# Substitutions in a minibinder against polynucleotide kinase

The target is polynucleotide kinase from Methylobacteriaceae.

Target sequence: MTPILFLDVDGVLNCKRTFTERGEPLWRVDADKVGLLNEVAKRTGCRVVVSSTWRKGKDRGPEGCRAILRARGVRVPFARVWRTPNSRDGIRGGEIAEWLLRHGSPSYAIVDDDSDMLPEQMPRFVKTTFEQGLTREHADRLIALLSASRSPKSQDTQGGDE

Starting binder: MRDMLRFMRDMAKNLAEKHPEFEDVYQKMRELDERARDGMTDDEEEELHRLIDELFELMRKVREQQ

Predicted complex (target, then binder):
């Protein structure tokens, strides 16, 4: 079963420094952070599901979330159902849980700068900050989580497997 | 999102001190931050996204007029 990375954009692929330069729209992303994301996907074979507010726009076309991310260098494969649903209460963790339930509860990780996750999701959650966004340390954590979640025996040796 | 909201609110505040066009978007961001003190709902994140778009469109217009 293909592991899933639930991807936020704001505070992950961008950060405070991204927005201190004039003239760039909200969807601006940092190339170094995109490189880290691409490495996570390459090393783990994960697919991305977008959990960001970015997901609420157009599904297709050049103004759609995926097209913008692709144009900015994102090379990770998206899942077939590439975005989390909109939930009644708007809680990010609940939307992620609904996606997981509907799609066979695959192994997963979450990267997000907010802490609006369910308690059972916290061991799978890599929290970034808006100050820095995605860092090498976060990417290494994601690789470890997405690699070690494939079987119960692998989970038993998770700390040693990398 | 809350750190992003606070950063954008403060940017809008600083801009409004020099350019009154930014006052309305600053006030909307300030009010959003007050409503979202216990965390942002999905609708509040969408509102922030629209306000950031508005802020950057205003910044572009002001820059082009200089």
């Amino acid at each position: 079963m293909t592991p899933i990375l639930f991807l936020d954009v704001d505070g992950v692929l961008n950060c405070k420094r991204t927005f201190t330069e004039r003239g760039e729209p909200l969807w601006r992303v940092d190339a170094d952070k995109v490189g880290l994301l691409n490495e996570v996907a390459k090393r783990t074979g994960c697919r991305v599901v977008v959990s960001s507010t970015w997901r609420k726009g157009k599904d297709r076309g050049p103004e759609g979330c995926r097209a913008i991310l692709r144009a900015r260098g994102v090379r990770v494969p998206f899942a077939r159902v590439w975005r989390t649903p909109n939930s009644r209460d708007g809680i990010r963790g609940g939307e992620i849980a609904e996606w997981l339930l509907r799609h066979g509860s695959p192994s997963y990780a979450i990267v997000d700068d907010d802490s609006d996750m369910l308690p059972e999701q916290m061991p799978r959650f890599v929290k970034t900050t808006f100050e820095q966004g995605l860092t090498r340390e976060h990417a290494d954590r994601l690789i470890a989580l997405l690699s070690a979640s494939r079987s119960p025996k692998s989970q038993d040796t998770q700390g040693g497997d990398e | 999102m809350r750190d992003m909201l606070r950063f954008m609110r403060d940017m809008a505040k600083n801009l409004a001190e020099k350019h009154p066009e930014f006052e309305d978007v600053y006030q909307k961001m300030r009010e959003l931050d007050e409503r979202a003190r216990d965390g942002m709902t999905d609708d509040e994140e969408e509102e922030l996204h629209r306000l950031i778009d508005e802020l950057f469109e205003l910044m572009r217009k002001v820059r082009e007029q200089q």

Every structure and every effect on binding described here is computed rather than measured.

## Mutant 1: F7→M and D42→N

In the starting binder, our first template, F7 of helix 1 rests against target K16, F19 and F130, while D42 of helix 3 forms a salt bridge with target K56. The predicted effect is negative. The mutant finds no reliable placement, so either the lost ring or the lost charge could be responsible.

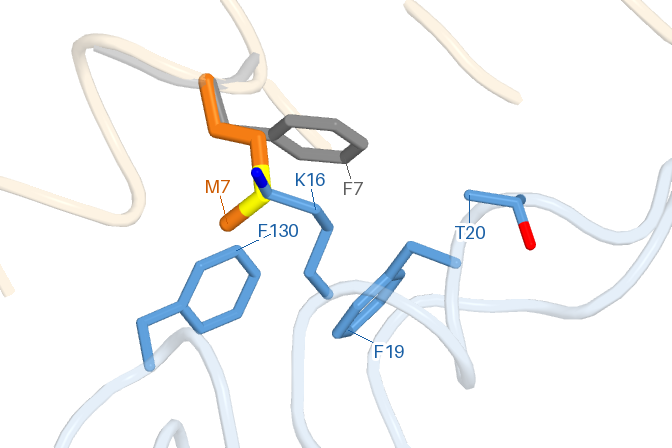
F7→M overlaid on the template's pose near target K16, F19 and F130, with the old side chain gray, the new one orange and target residues blue. Here and below, any dashes link polar atoms that lie close in one sampled model; the text counts only contacts that most of the models share.

## Mutant 2: M1→F

The binder's N-terminal M1 hydrogen-bonds through its backbone to target D114. Phenylalanine here has a negative predicted effect. The binding mode becomes uncertain, perhaps because a rigid ring fits poorly in this polar corner.

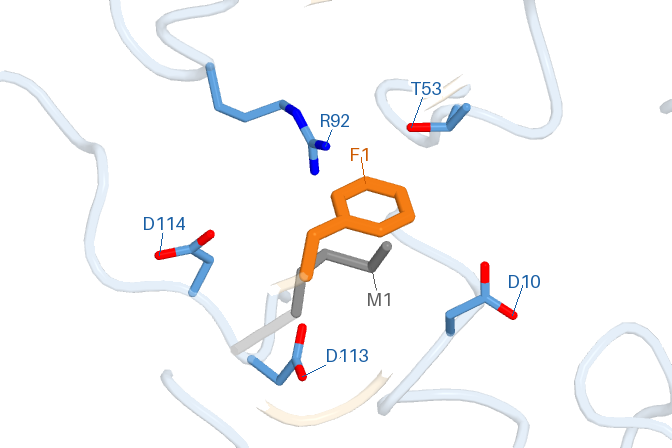
M1→F beside target D10, R92 and D114.

## Mutant 3: I52→M and F56→Y

On helix 3, I52 makes no lasting target contact, and F56 lies against target F19 and E24. The predicted effect is positive, and this mutant becomes the template. M52 reaches target F19 and L26, while Y56 adds G23 and L26 to the ring's partners. Broader packing probably helps, though neither substitution is tested alone.

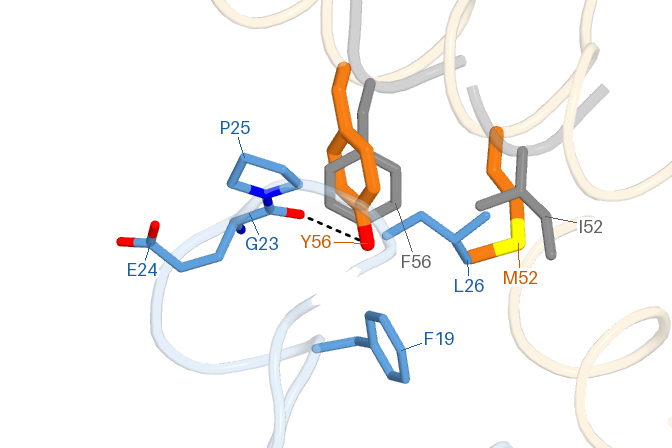
I52→M and F56→Y with target F19, G23, E24 and L26.

## Mutant 4: M1→G and G39→P

Binder M1 touches target D10 and bonds to D114, whereas G39, in the loop before helix 3, has no steady partner. Together the substitutions have a strongly positive predicted effect, and both are kept. P39 settles against target D114 and D116, G1 only grazes D114, and binder R37 and D42 gain hydrogen bonds to the target's D89 backbone and T53, respectively. Binder E45 loses its bonds to target T53 and R92. Proline may stiffen the loop, or the trimmed terminus may make room for it.

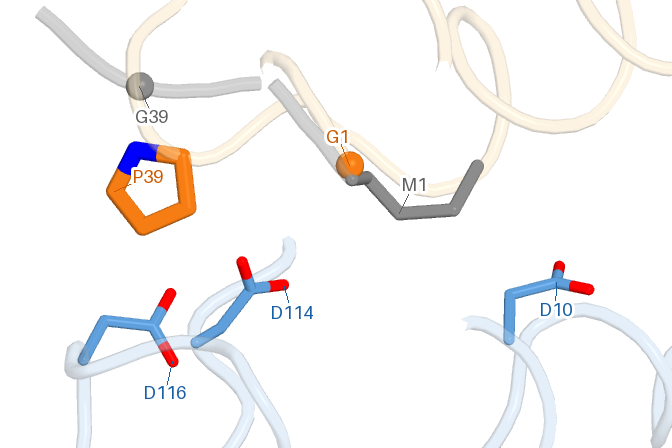
M1→G and G39→P near target D10, D114 and D116.

## Mutant 5: Y56→M and R63→V

Binder Y56 now hydrogen-bonds to the backbone of target T20 and contacts G23; R63, late in helix 3, brushes target E21 and R22. The pair is predicted to have a negative effect. M56 meets target P25 instead, and V63 holds no contact. Losing the tyrosine's hydrogen bond is a plausible cause, although valine may contribute.

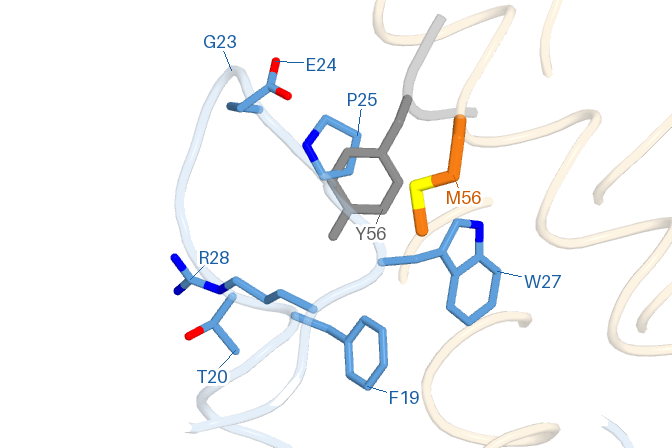
Y56→M among target T20, G23 and P25.

## Mutant 6: M4→S

M4, on helix 1, nestles among target D10, F19 and F130. With serine, the predicted effect is strongly negative. Only the F130 contact survives, and binder M11 and R37 lose contacts too. Serine is probably too short and polar to fill the space beside the two target rings.

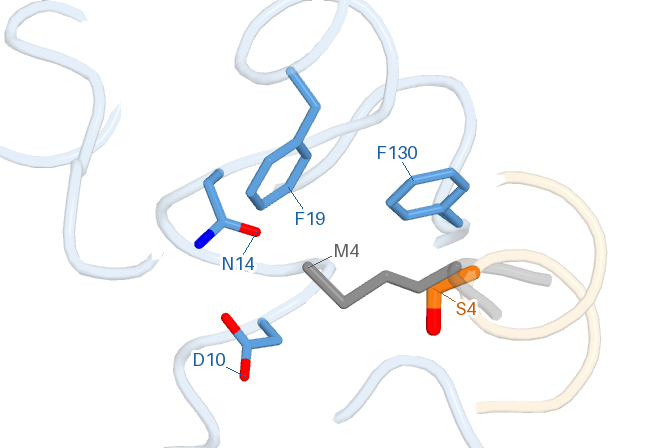
M4→S with target D10, F19 and F130.

## Mutant 7: E45→K

E45, on helix 3, leans on target T53 and sits near the like charge of D10. Reversing its charge gives a positive predicted effect, so K45 joins the template. The lysine keeps the T53 contact and forms a salt bridge with target D114, which also gains a hydrogen bond from the backbone of binder G1. The nearby acids apparently outweigh any repulsion from target R92.

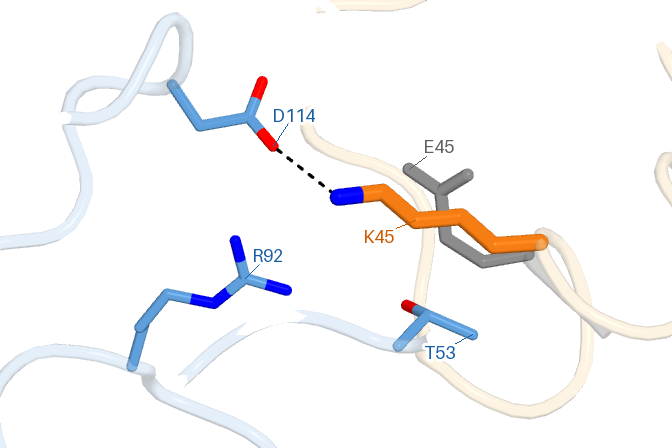
E45→K beside target T53, R92 and D114.

## Mutant 8: D42→E and E46→R

Binder D42 hydrogen-bonds to target T53 and pairs with R55, K56 and R92; E46, a helical turn later, touches target K56. Here the predicted effect is large and negative. E42 keeps most of those interactions but not the K56 salt bridge, and R46 brings positive charge beside that same lysine. Binder R37 also loses its bonds to the target backbone. Repulsion, the longer acid or both may be to blame.

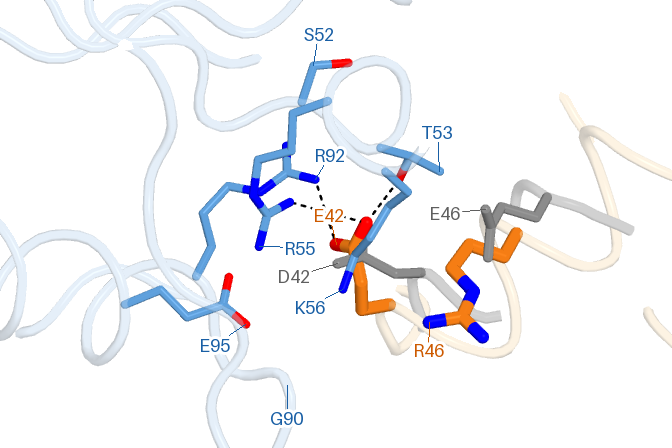
D42→E and E46→R facing target T53, R55, K56 and R92.

## Mutant 9: M11→Q

M11, on helix 1, lies across target F19, T20 and E21. The predicted effect is neutral, and the template keeps methionine. Q11 scarcely reaches F19, which suggests that the packing here is dispensable.

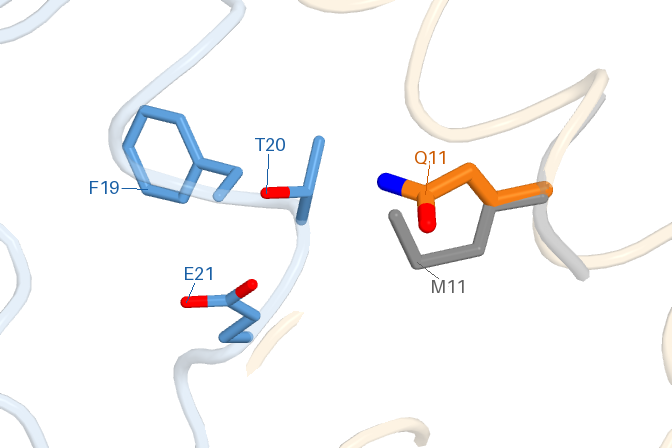
M11→Q near target F19, T20 and E21.

## Mutant 10: M11→R and M59→K

Both methionines touch target E21, M59 from helix 3, and M11 also covers F19 and T20. Making them basic has a negative predicted effect. R11 hydrogen-bonds to the target's F19 backbone and K59 skims target R22, but neither pairs with E21. Since glutamine is tolerated at position 11, the cost may lie in the added charge or the loss of M59.

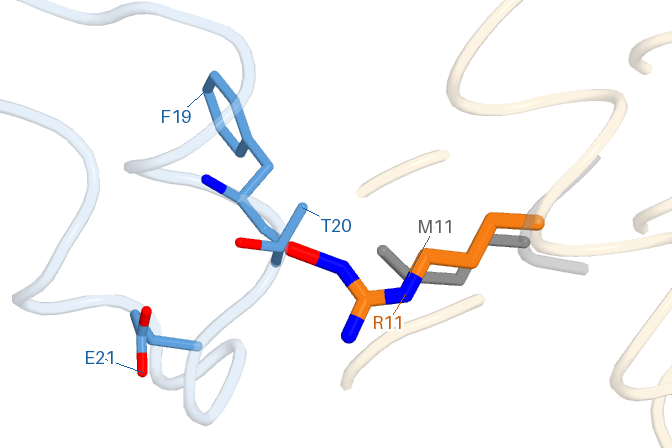
M11→R alongside target F19, T20 and E21.

## Mutant 11: M11→F and P39→K

Binder M11 spans target F19 to E21, and P39 sits against target D114 and D116. The prediction is a strongly negative effect. F11 touches only T20. K39 gains a salt bridge with D116 but leaves D114, and binder G1 and R37 lose their hydrogen bonds to the target. Loop shape may matter more than an extra ion pair, although F11 could share the blame.

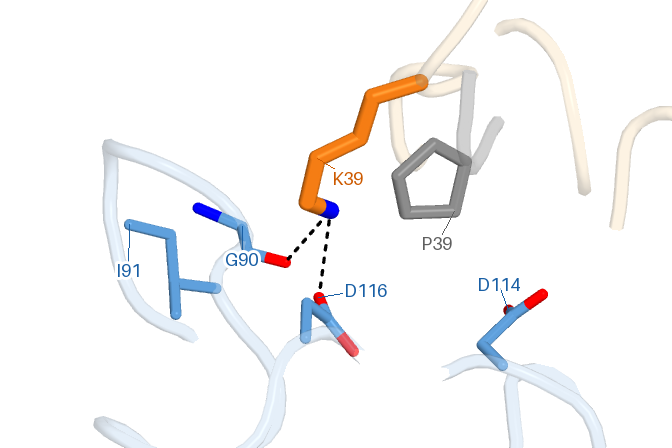
P39→K near target G90, D114 and D116.

## Mutant 12: D3→M and E46→I

D3, on helix 1, contacts target F130, and binder E46 contacts target K56. Replacing both acids leaves predicted binding essentially unchanged, and neither substitution is kept. M3 still meets F130, while I46 touches T53 as well as K56. Neither charge seems essential, unless opposing effects cancel.

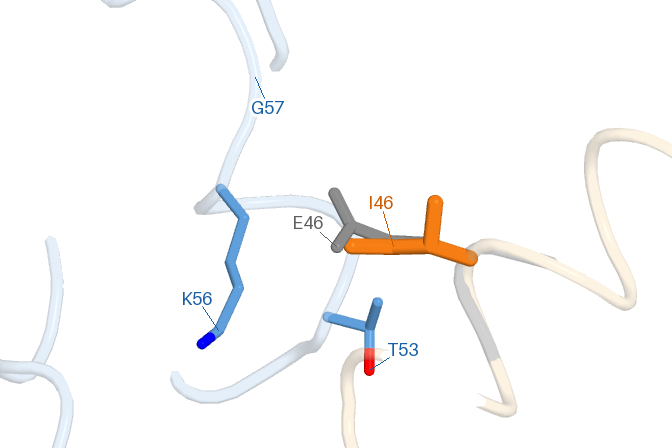
E46→I beside target T53, K56 and G57.

## Mutant 13: P39→N

The loop residue P39, resting on target D114 and D116, now changes alone. The predicted effect is negative. N39 retains only D116, and binder R37 loses its bond to the backbone of target G90. This supports the idea that proline holds the loop in a useful shape.

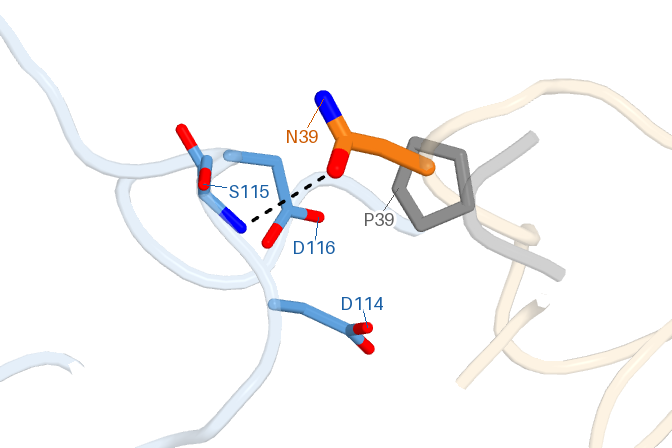
P39→N with target D114, S115 and D116.

## Mutant 14: Y56→I

Binder Y56 bonds to the target's T20 backbone and lies along G23 and E24. Isoleucine produces a large negative predicted effect. It touches only target P25, and distant hydrogen bonds from binder R37 and D42 disappear. The tyrosine's reach and hydroxyl may therefore help seat the whole binder.

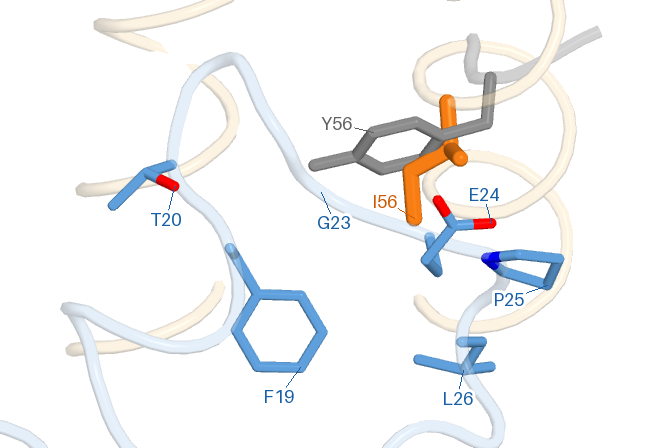
Y56→I among target T20, G23, E24 and P25.

## Mutant 15: E46→Y and D53→E

Along helix 3, E46 touches target K56 and D53 forms a salt bridge with target R28. For this pair, the predicted effect comes out negative. Y46 covers target T53 and K56, while E53 trades its salt bridge for contact with target L26. Other contacts appear, but binder G1 and P39 lose theirs with target D114. The lost ion pair or the tyrosine's bulk could explain the decline.

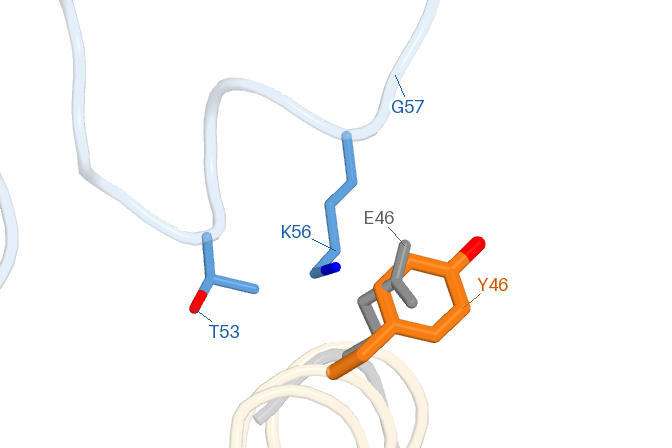
E46→Y near target T53, K56 and G57.

## Mutant 16: M52→Q and Y56→V

Binder M52 lies against target F19 and R28, and Y56 engages target T20, G23 and E24. A strongly negative effect is predicted. Q52 has no steady partner, and V56 touches only R28. This fits the other losses of tyrosine here, so the glutamine's share is unclear.

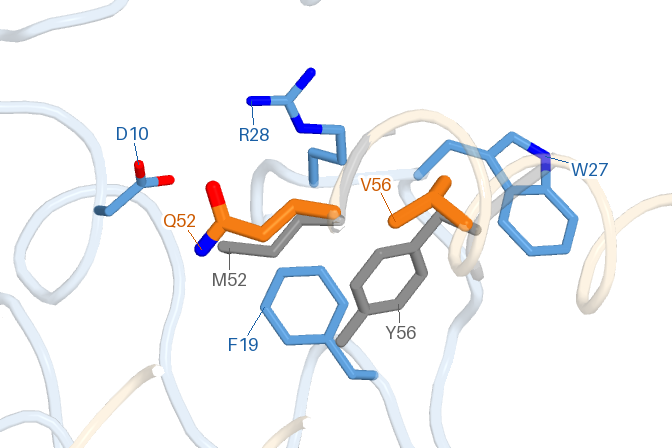
M52→Q and Y56→V near target F19, W27 and R28, with the template overlaid on the mutant's pose.

## The final design and what the target favors

Mutant 7 is the best design overall. It carries M1→G, G39→P, E45→K, I52→M and F56→Y, and its confidently modelled interface is predicted to be far better than the starting one.

Final binder: GRDMLRFMRDMAKNLAEKHPEFEDVYQKMRELDERARDPMTDDEKEELHRLMDELYELMRKVREQQ

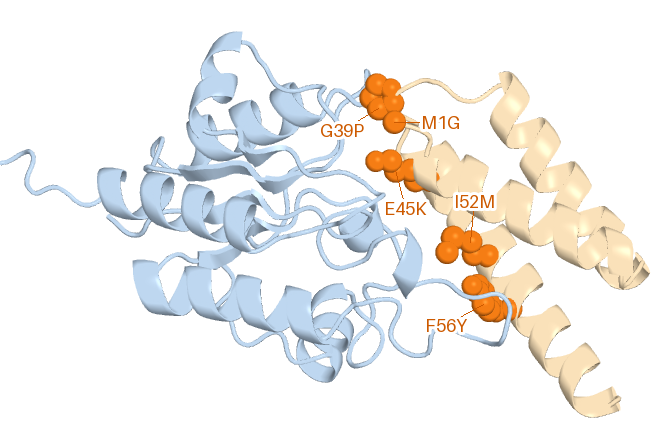
The final complex, with the target pale blue, the binder pale orange and side chains that differ from the start as orange spheres.

The predictions favor hydrophobic cover around target F19 and F130, supplied by binder M4, F7, M8 and M52, with the clearest evidence for a long nonpolar side chain at position 4. At position 56 they favor tyrosine, which can both lie along the target loop and bond to its backbone.

On the polar side, they favor binder P39, accompanied by G1, beside target D114 and D116, and lysine at 45 to pair with D114. The binder's short acids D42 and D53 meet basic target residues, although each is varied only alongside another substitution. Binder positions 3, 11 and 46 tolerate some change.

The predictions argue against serine at 4, an aliphatic side chain at 56 and replacing P39, and more tentatively against positive charge beside target K56.